# Shaping a minibinder against acyl carrier protein

The target was acyl carrier protein from Clostridium perfringens.

Target sequence: MFDKLKEIIADKLSVNEDEITMESTFIDDLGADSLDIVELIMALEEELEMEIPDEDAEGFKTVGDVVEYITEHTEK

Starting binder sequence: SLSPRMRRTVRRVRRIAKRFAAEEGEEEVVEIVENGSDEVVHAFLLAYARRLARLPGRYRFAWRVLYEALSQ

Folding the sequences together gives this model.
């Protein structure tokens, strides 16, 4: 899961996968702006075939936040 | 009349709005954002996103983000 997420994040934010950690913040560490976040959420929903409500996405600050959310919501 | 920065923003926003409009079945909106000039799309989406940001909907937060980006 984390490796797949790193691929998506690296592609959408134009960063090296090696730079991405669970503690990486999207804005401060990876240089994302608000549009990048929206595009990333769309890519995640498409790749993982899931829906991520806006309310849940508002809480995503670090890569770890996303990994934990997806792990919890894809156990079925 | 759009700055180079805003032209880049409009191009990013039109791709996002196209996907959302297509998922909602808004084919006329898809046509406008796909084929319109940067200036036409900017004006259209500024009003459209402002309206959508105030309505209940799956993408309300995202439309707010798009509206704010276009309001620069």
């Amino acid at each position: 899961m984390f490796d797949k997420l790193k691929e998506i994040i690296a592609d959408k934010l134009s960063v090296n996968e090696d730079e991405i950690t669970m503690e990486s913040t999207f804005i401060d560490d990876l240089g994302a702006d608000s549009l990048d976040i929206v595009e990333l959420i769309m890519a995640l929903e498409e790749e993982l075939e899931m829906e991520i409500p806006d309310e849940d996405a508002e809480g995503f600050k670090t890569v770890g936040d996303v990994v934990e959310y997806i792990t919890e919501h894809t156990e079925k | 009349s759009l700055s180079p920065r805003m032209r880049r923003t409009v191009r990013r926003v039109r791709r996002i709005a196209k996907r959302f409009a297509a998922e909602e079945g808004e084919e006329e909106v898809v046509e406008i954002v796909e084929n319109g000039s940067d200036e036409v799309v900017h004006a259209f989406l500024l009003a459209y996103a402002r309206r959508l940001a105030r309505l209940p909907g799956r993408y309300r937060f995202a439309w707010r983000v798009l509206y704010e980006a276009l309001s620069q």

All structures and effects on binding were computed predictions, not measurements.

## Helix 4 and the preceding loop

Candidate 1 made the replacements R58F/R60H/V65L in the starting binder, the first template. In the binder's loop, R58 had formed a salt bridge with target E45 and rested against E51. On helix 4, R60 had made a backbone hydrogen bond to target D54, and V65 had touched target S34 and V38. With these replacements introduced, binding was predicted to stay about the same, and the template was kept. F58 made no lasting contact, H60 preserved the hydrogen bond, and L65 also reached target I37. Extra packing may have offset lost salt bridges.

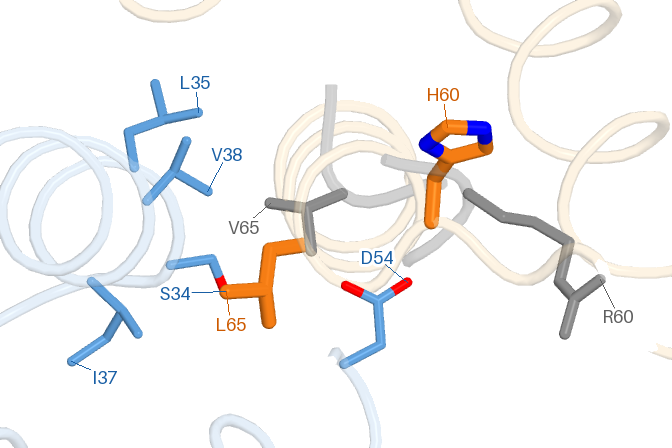
V65L and R60H beside target S34, L35, I37, V38 and D54, with old side chains gray, new ones orange and target residues blue. Dashes in these pictures mark polar contacts in a single prediction; a bond that most other predictions lack is treated as absent in the text.

Candidate 2, R15Q/R60K/V65H, changed the same helix 4 residues along with R15 on helix 1, which had paired with target E39. Given these replacements, expected binding was essentially unaltered, and the template stood. Q15 and K60 only grazed the target, while H65 still met target S34 and V38. Neither arginine appeared essential.

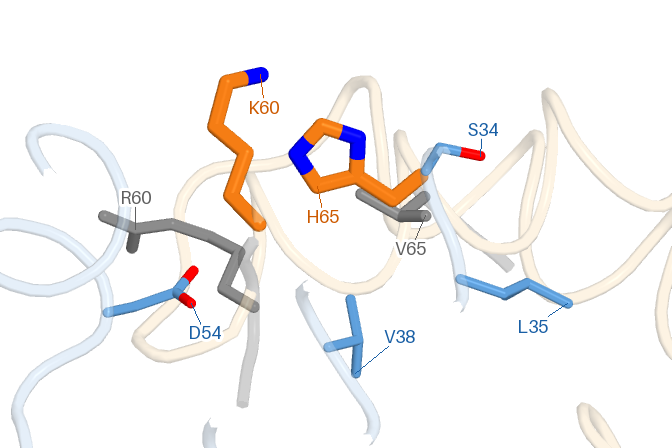
V65H and R60K beside target S34, L35, V38 and D54.

Candidate 3 carried F20V/F61L/A62I. F20 on helix 1 had covered target V38 and M42. On helix 4, F61 had lain against target D54 and E58, and A62 against V38, each with a backbone hydrogen bond to D54. The variant showed a predicted affinity gain and became the template. V20 only brushed target M42, L61 preserved the phenylalanine's contacts, and I62 met target V38 without the hydrogen bond. Isoleucine plausibly filled this hydrophobic space better than alanine, although its contribution was not isolated.

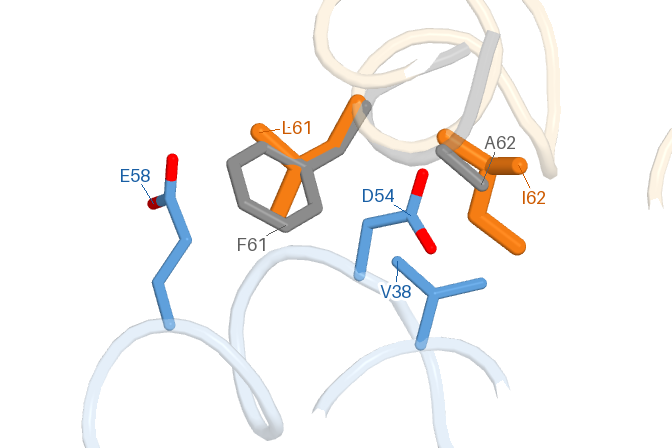
F61L and A62I beside target V38, D54 and E58.

Candidate 4 introduced R58N/Y59L/V65K. In the loop, R58 had paired with target E45 and E51, and Y59 had grazed D54, while V65 sat against target S34 and V38. With these changes, binding was predicted to weaken, so they were dropped. Neither new loop residue held a steady contact, and K65 kept the valine's partners. Removing a positive charge from acidic neighbors and adding one beside a hydrophobic side chain were both plausible costs.

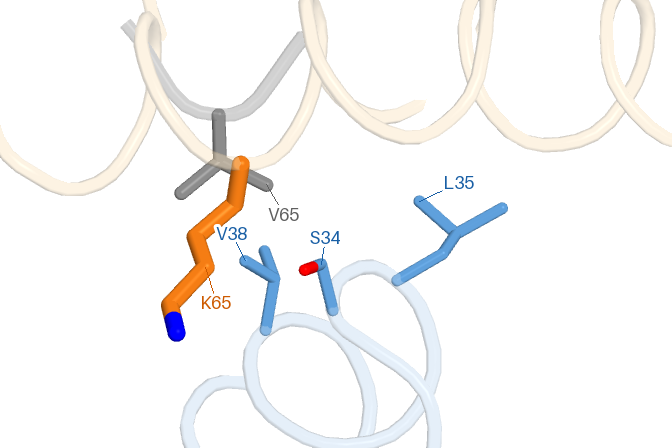
V65K beside target S34, L35 and V38.

Candidate 5 combined E23P/I62A/V65I. E23 on helix 1 had no lasting contact, whereas I62 had touched target V38, and V65 both S34 and V38. Expected binding was greatly diminished, and the template was retained. The complex could not be modelled with confidence, so no new contacts could be read. Proline may have disturbed helix 1 while alanine removed packing from helix 4.

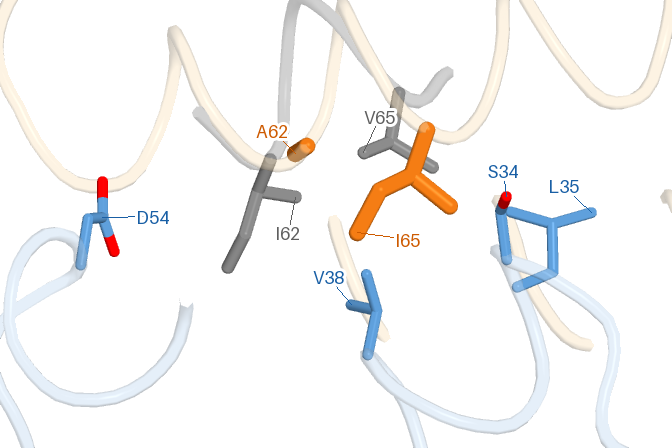
V65I and I62A beside target S34, L35, V38 and D54.

## The surface around target V38 and D54

Candidate 6 carried Y59H/L61W/V65I. Y59 had brushed target D54, L61 had contacted target D54 and E58, and V65 had met target S34 and V38. Predicted affinity rose, making this the new template. W61 gave up the backbone hydrogen bond but spread across target V38, I41, D54, A57 and E58. H59 and I65 kept their predecessors' partners. More buried hydrophobic surface probably helped, whether it came from the tryptophan, the isoleucine or both.

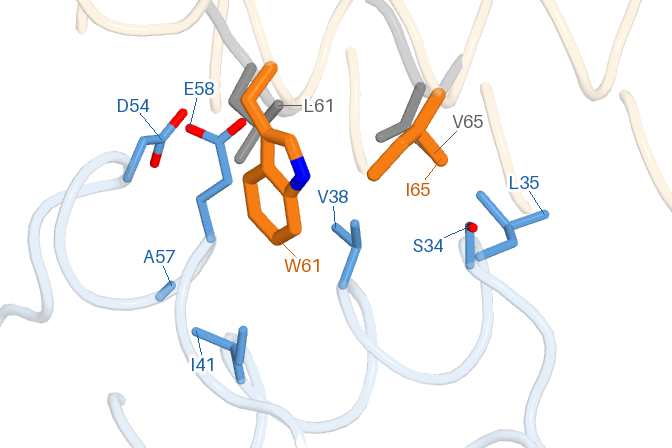
L61W and V65I beside target S34, V38, I41, D54, A57 and E58.

Candidate 7, L52A/W61L/I65A, changed binder L52, which lay on helix 3 without a steady target contact, together with the broadly packed W61 and with I65, the partner of target S34 and V38. Once these were introduced, modelled binding weakened, and the template stayed. L61 touched only target E58, and A65 only S34. Neither reached target V38 any longer, which suggested that this hydrophobic spot was left poorly covered.

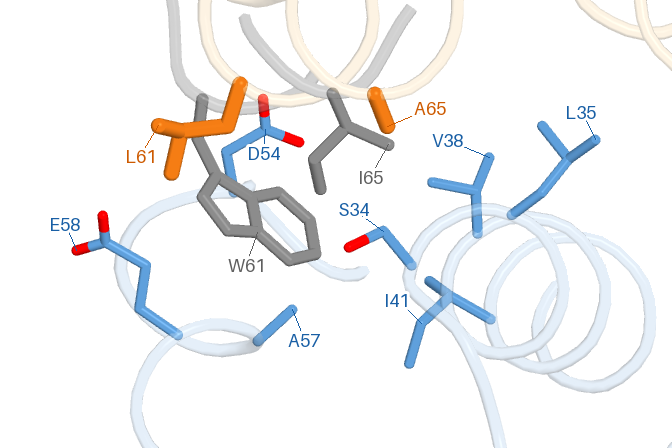
W61L and I65A beside target S34, V38, I41, D54 and E58.

Candidate 8 introduced H59Y/I62A/I65T. In this template H59 had grazed target D54, I62 had pressed against it, and I65 had met target S34 and V38. Given this set, expected binding was diminished, and nothing was carried forward. Y59 and A62 made only glancing contacts. T65 kept the same partners with a smaller, more polar side chain, and binder I16 lost target V38 and M42. Trimming helix 4 may therefore have loosened helix 1 as well.

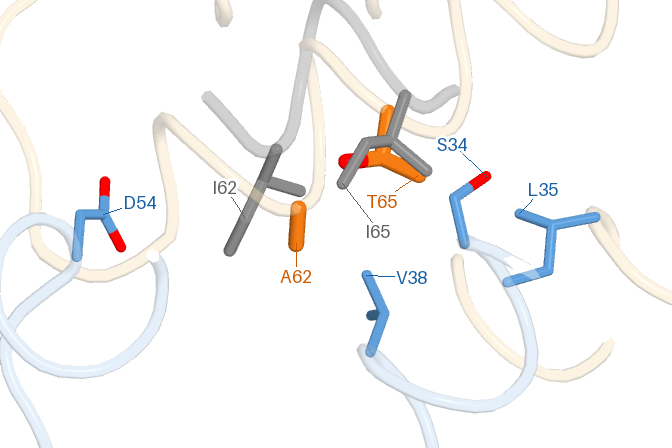
I65T and I62A beside target S34, L35, V38 and D54.

Candidate 9, W61N/R64Y/I65E, lay entirely on helix 4. W61 and I65 had both covered target V38, and R64 had formed a salt bridge with target E58. The variant registered a predicted affinity loss and was set aside. N61 contacted only target D54, Y64 had no steady partner, and E65 hydrogen-bonded to target S34 while lying against V38. That bond probably could not repay the lost packing and the added negative charge near an acidic protein.

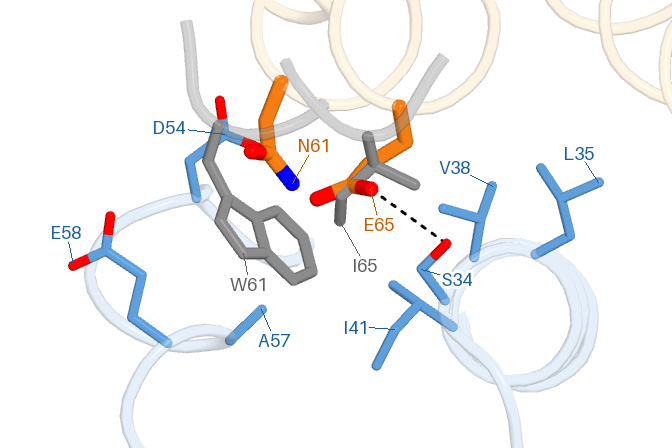
W61N and I65E beside target S34, V38, I41, D54 and E58.

Candidate 10 carried R14Y/K18R/I62A. R14 and K18 on helix 1 had no lasting target contacts, while I62 had rested on target D54. With these replacements, binding was predicted to weaken, leaving the template in place. Y14 and R18 remained unengaged, A62 scarcely reached target V38, and binder I16 again lost target V38 and M42. This was the clearest hint that bulk at position 62 mattered, although indirect effects of the other replacements could not be excluded.

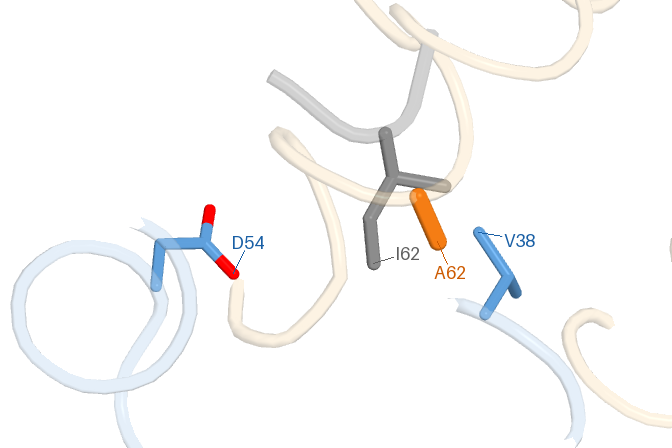
I62A beside target V38 and D54.

Candidate 11, H59Y/I62A/L66F, altered H59 and I62 beside target D54, along with L66 on helix 4, which had lightly touched target L35. Expected binding was reduced, and the template was kept. F66 settled against target L35 and V38, but Y59 and A62 only skimmed the surface, and binder I16 lost the same contacts as before. An aromatic ring one turn along the helix apparently did not substitute for I62.

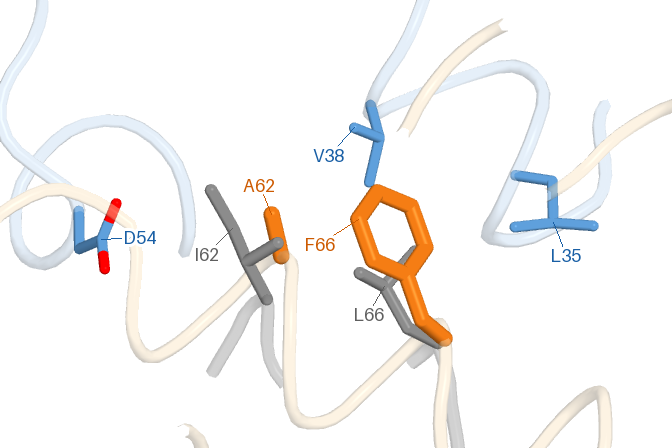
I62A and L66F beside target L35, V38 and D54.

Candidate 12 combined V13L/R58K/W61N. V13 on helix 1 had touched target L35, R58 had grazed target E51 and D54, and W61 had spanned the patch between target V38 and E58. Predicted affinity fell, and the candidate was dropped. L13 still met target L35, and K58 formed a salt bridge with target E51, but N61 held only target D54. Losing a hydrophobic side chain at position 61 seemed the likeliest cost.

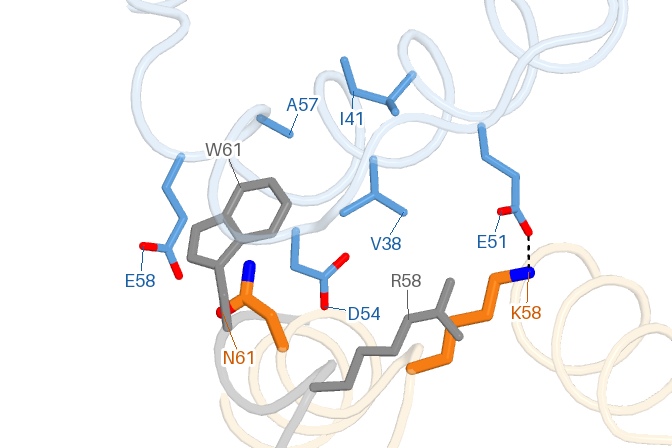
W61N and R58K beside target V38, I41, E51, D54 and E58.

## Helix 1, the loop and their acidic partners

Candidate 13 introduced I16N/R19Y/I62Y. I16 had lain against target V38, E39 and M42. R19 had paired with target E45 and E46, leaned on M42 and hydrogen-bonded to its backbone, while I62 had touched target D54. With these changes, binding was predicted to weaken sharply, and the template stood. No reliable binding arrangement emerged. A polar residue in the hydrophobic center, lost charge pairing and crowding by tyrosine were all possible causes.

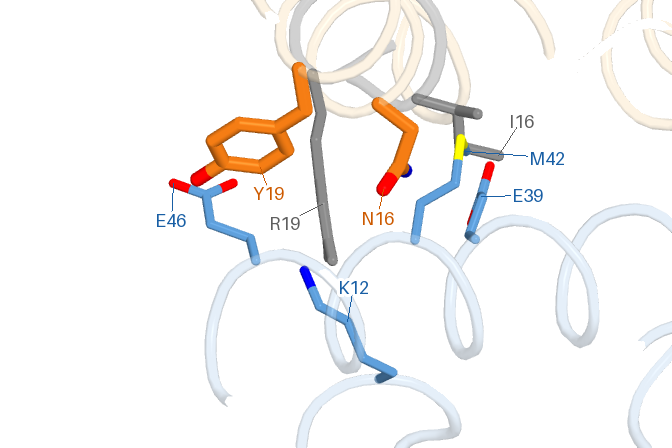
I16N and R19Y beside target K12, E39, M42 and E46, with the old binder laid onto the new pose.

Candidate 14 carried R12G/R19V/H59K. R12 on helix 1 had rested on target L35 and paired with D36 and E39. R19 had engaged target M42, E45 and E46, and H59 had brushed D54. Given these replacements, expected binding was diminished, so none was kept. G12 hardly reached target L35, and V19 retained only packing against M42. K59 gained a salt bridge with target E45, apparently too little to replace those of the helix 1 arginines. Glycine may also have destabilized the helix.

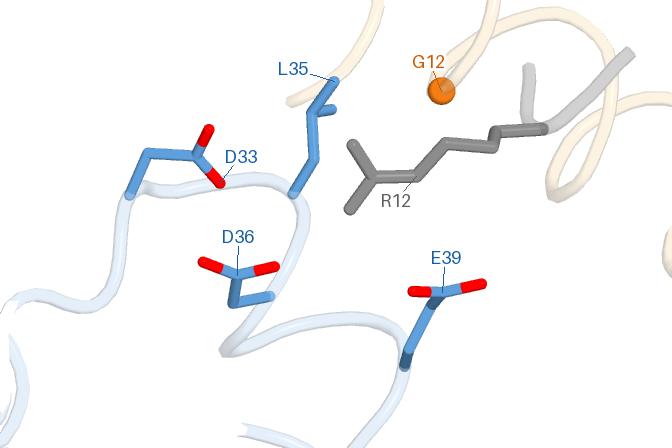
R12G beside target D33, L35, D36 and E39.

Candidate 15, R12N/R19Y/H59N, put neutral residues in place of the same salt-bridging arginines and the histidine near target D54. The variant showed a large predicted affinity loss and was discarded. Its position on the target was too uncertain to assign contacts, but weaker attraction to the acidic surface was a reasonable inference.

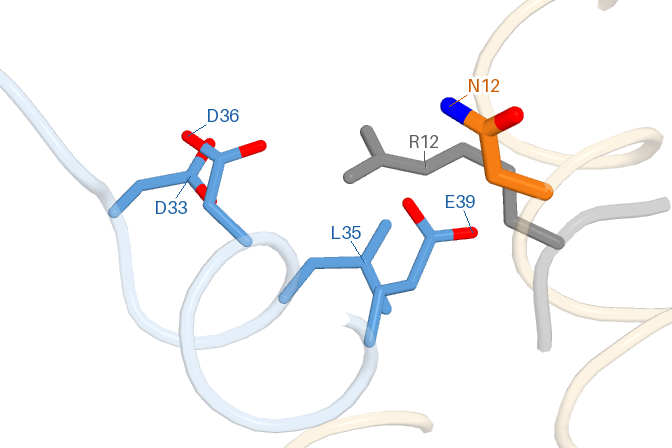
R12N beside target D33, L35, D36 and E39.

Candidate 16, R12V/I16V/R19Y, changed both arginines and the intervening I16, which had touched target V38, E39 and M42. With this set introduced, modelled binding weakened, and the template remained. V12 lay against target L35 and E39, V16 against M42 alone, and Y19 against M42 and E46. Binder R8 picked up salt bridges with target D33 and D36, yet neither these nor the new packing seemed to make up for the losses.

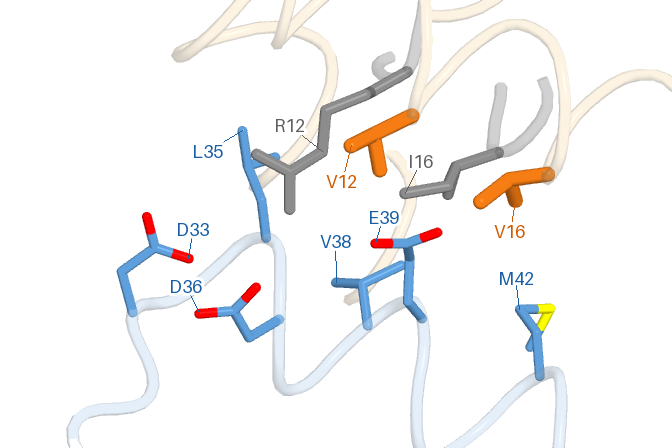
R12V and I16V beside target D33, L35, D36, V38, E39 and M42.

Candidate 17 combined R12L/R19Y/W61K, replacing the arginines that had paired with target D36, E39, E45 and E46 and the tryptophan that had reached target V38 and I41. Expected binding was severely diminished, and the template was unchanged. No trustworthy complex was obtained, possibly because charge pairing on helix 1 and hydrophobic packing on helix 4 were disrupted together.

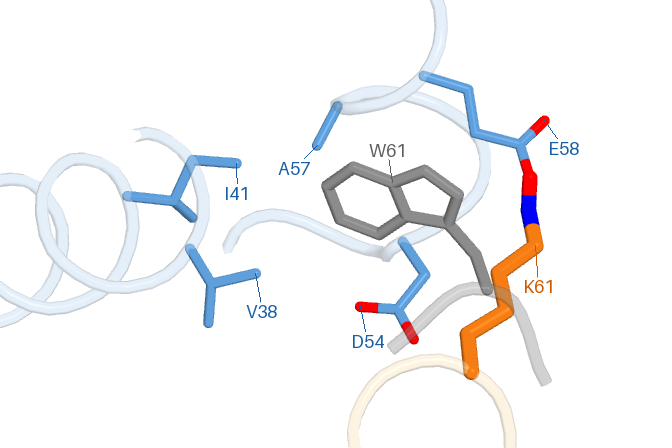
W61K beside target V38, I41, D54, A57 and E58.

Candidate 18 carried V13A/H59R/W61L. V13 had touched target L35, H59 had grazed target D54, and W61 had covered target V38, I41, D54, A57 and E58. The variant showed a predicted affinity gain and became the template. A13 had no steady contact, R59 formed a salt bridge with target E45, and L61 lay against target D54 and E58, restoring the backbone hydrogen bond to D54. Binder R58 also paired with target E45, although binder E23 now sat near that like charge. Better charge pairing in the loop was a plausible explanation, and tryptophan appeared dispensable at position 61.

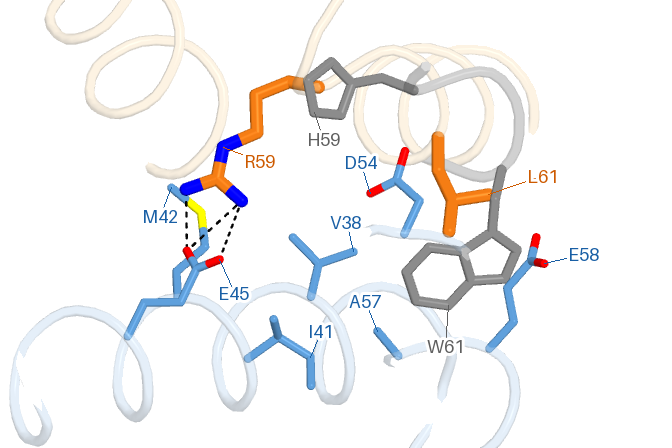
W61L and H59R beside target V38, I41, M42, E45, D54 and E58.

## The whole interface

Candidate 18 was the best design overall, differing from the start by V13A/F20V/Y59R/F61L/A62I/V65I. It was predicted to bind far better than the starting binder, with moderate confidence in the modelled interface.

Final binder sequence: SLSPRMRRTVRRARRIAKRVAAEEGEEEVVEIVENGSDEVVHAFLLAYARRLARLPGRRRLIWRILYEALSQ

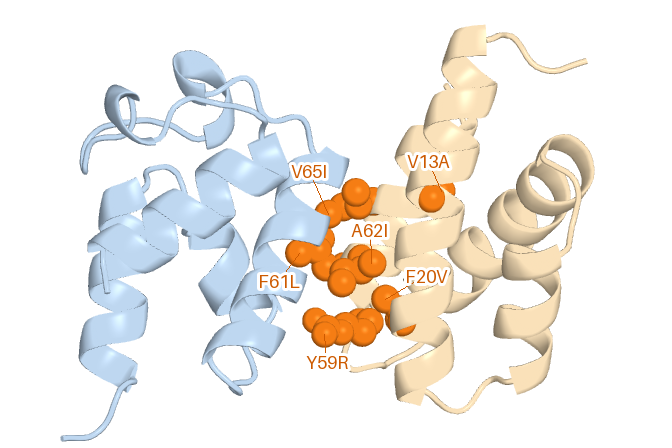
The final complex, with the target pale blue, the binder pale orange and side chains that differ from the start as orange spheres.

The predictions favored a hydrophobic center bordered by positive charge. In the center, binder I16, V20, I62, I65 and A69 covered the strip formed by target L35, V38 and M42. Isoleucine appeared to suit positions 16, 62 and 65, while position 61 accepted leucine or tryptophan. At the border, binder R12 paired with target D33 and D36, R19 with target E46, and the loop arginines R58 and R59 with target E45, with R58 also reaching E51. Binder positions 13, 15 and 60 seemed more tolerant.

The predictions disfavored candidates that removed binder R12 or R19, returned position 62 to alanine, put asparagine or lysine at 61, or placed alanine, threonine or a charged residue at 65. Because replacements always came in groups, these preferences remained inferences. Together they favored keeping target V38 and its neighbors covered by hydrophobic side chains and meeting the surrounding carboxylates with arginine.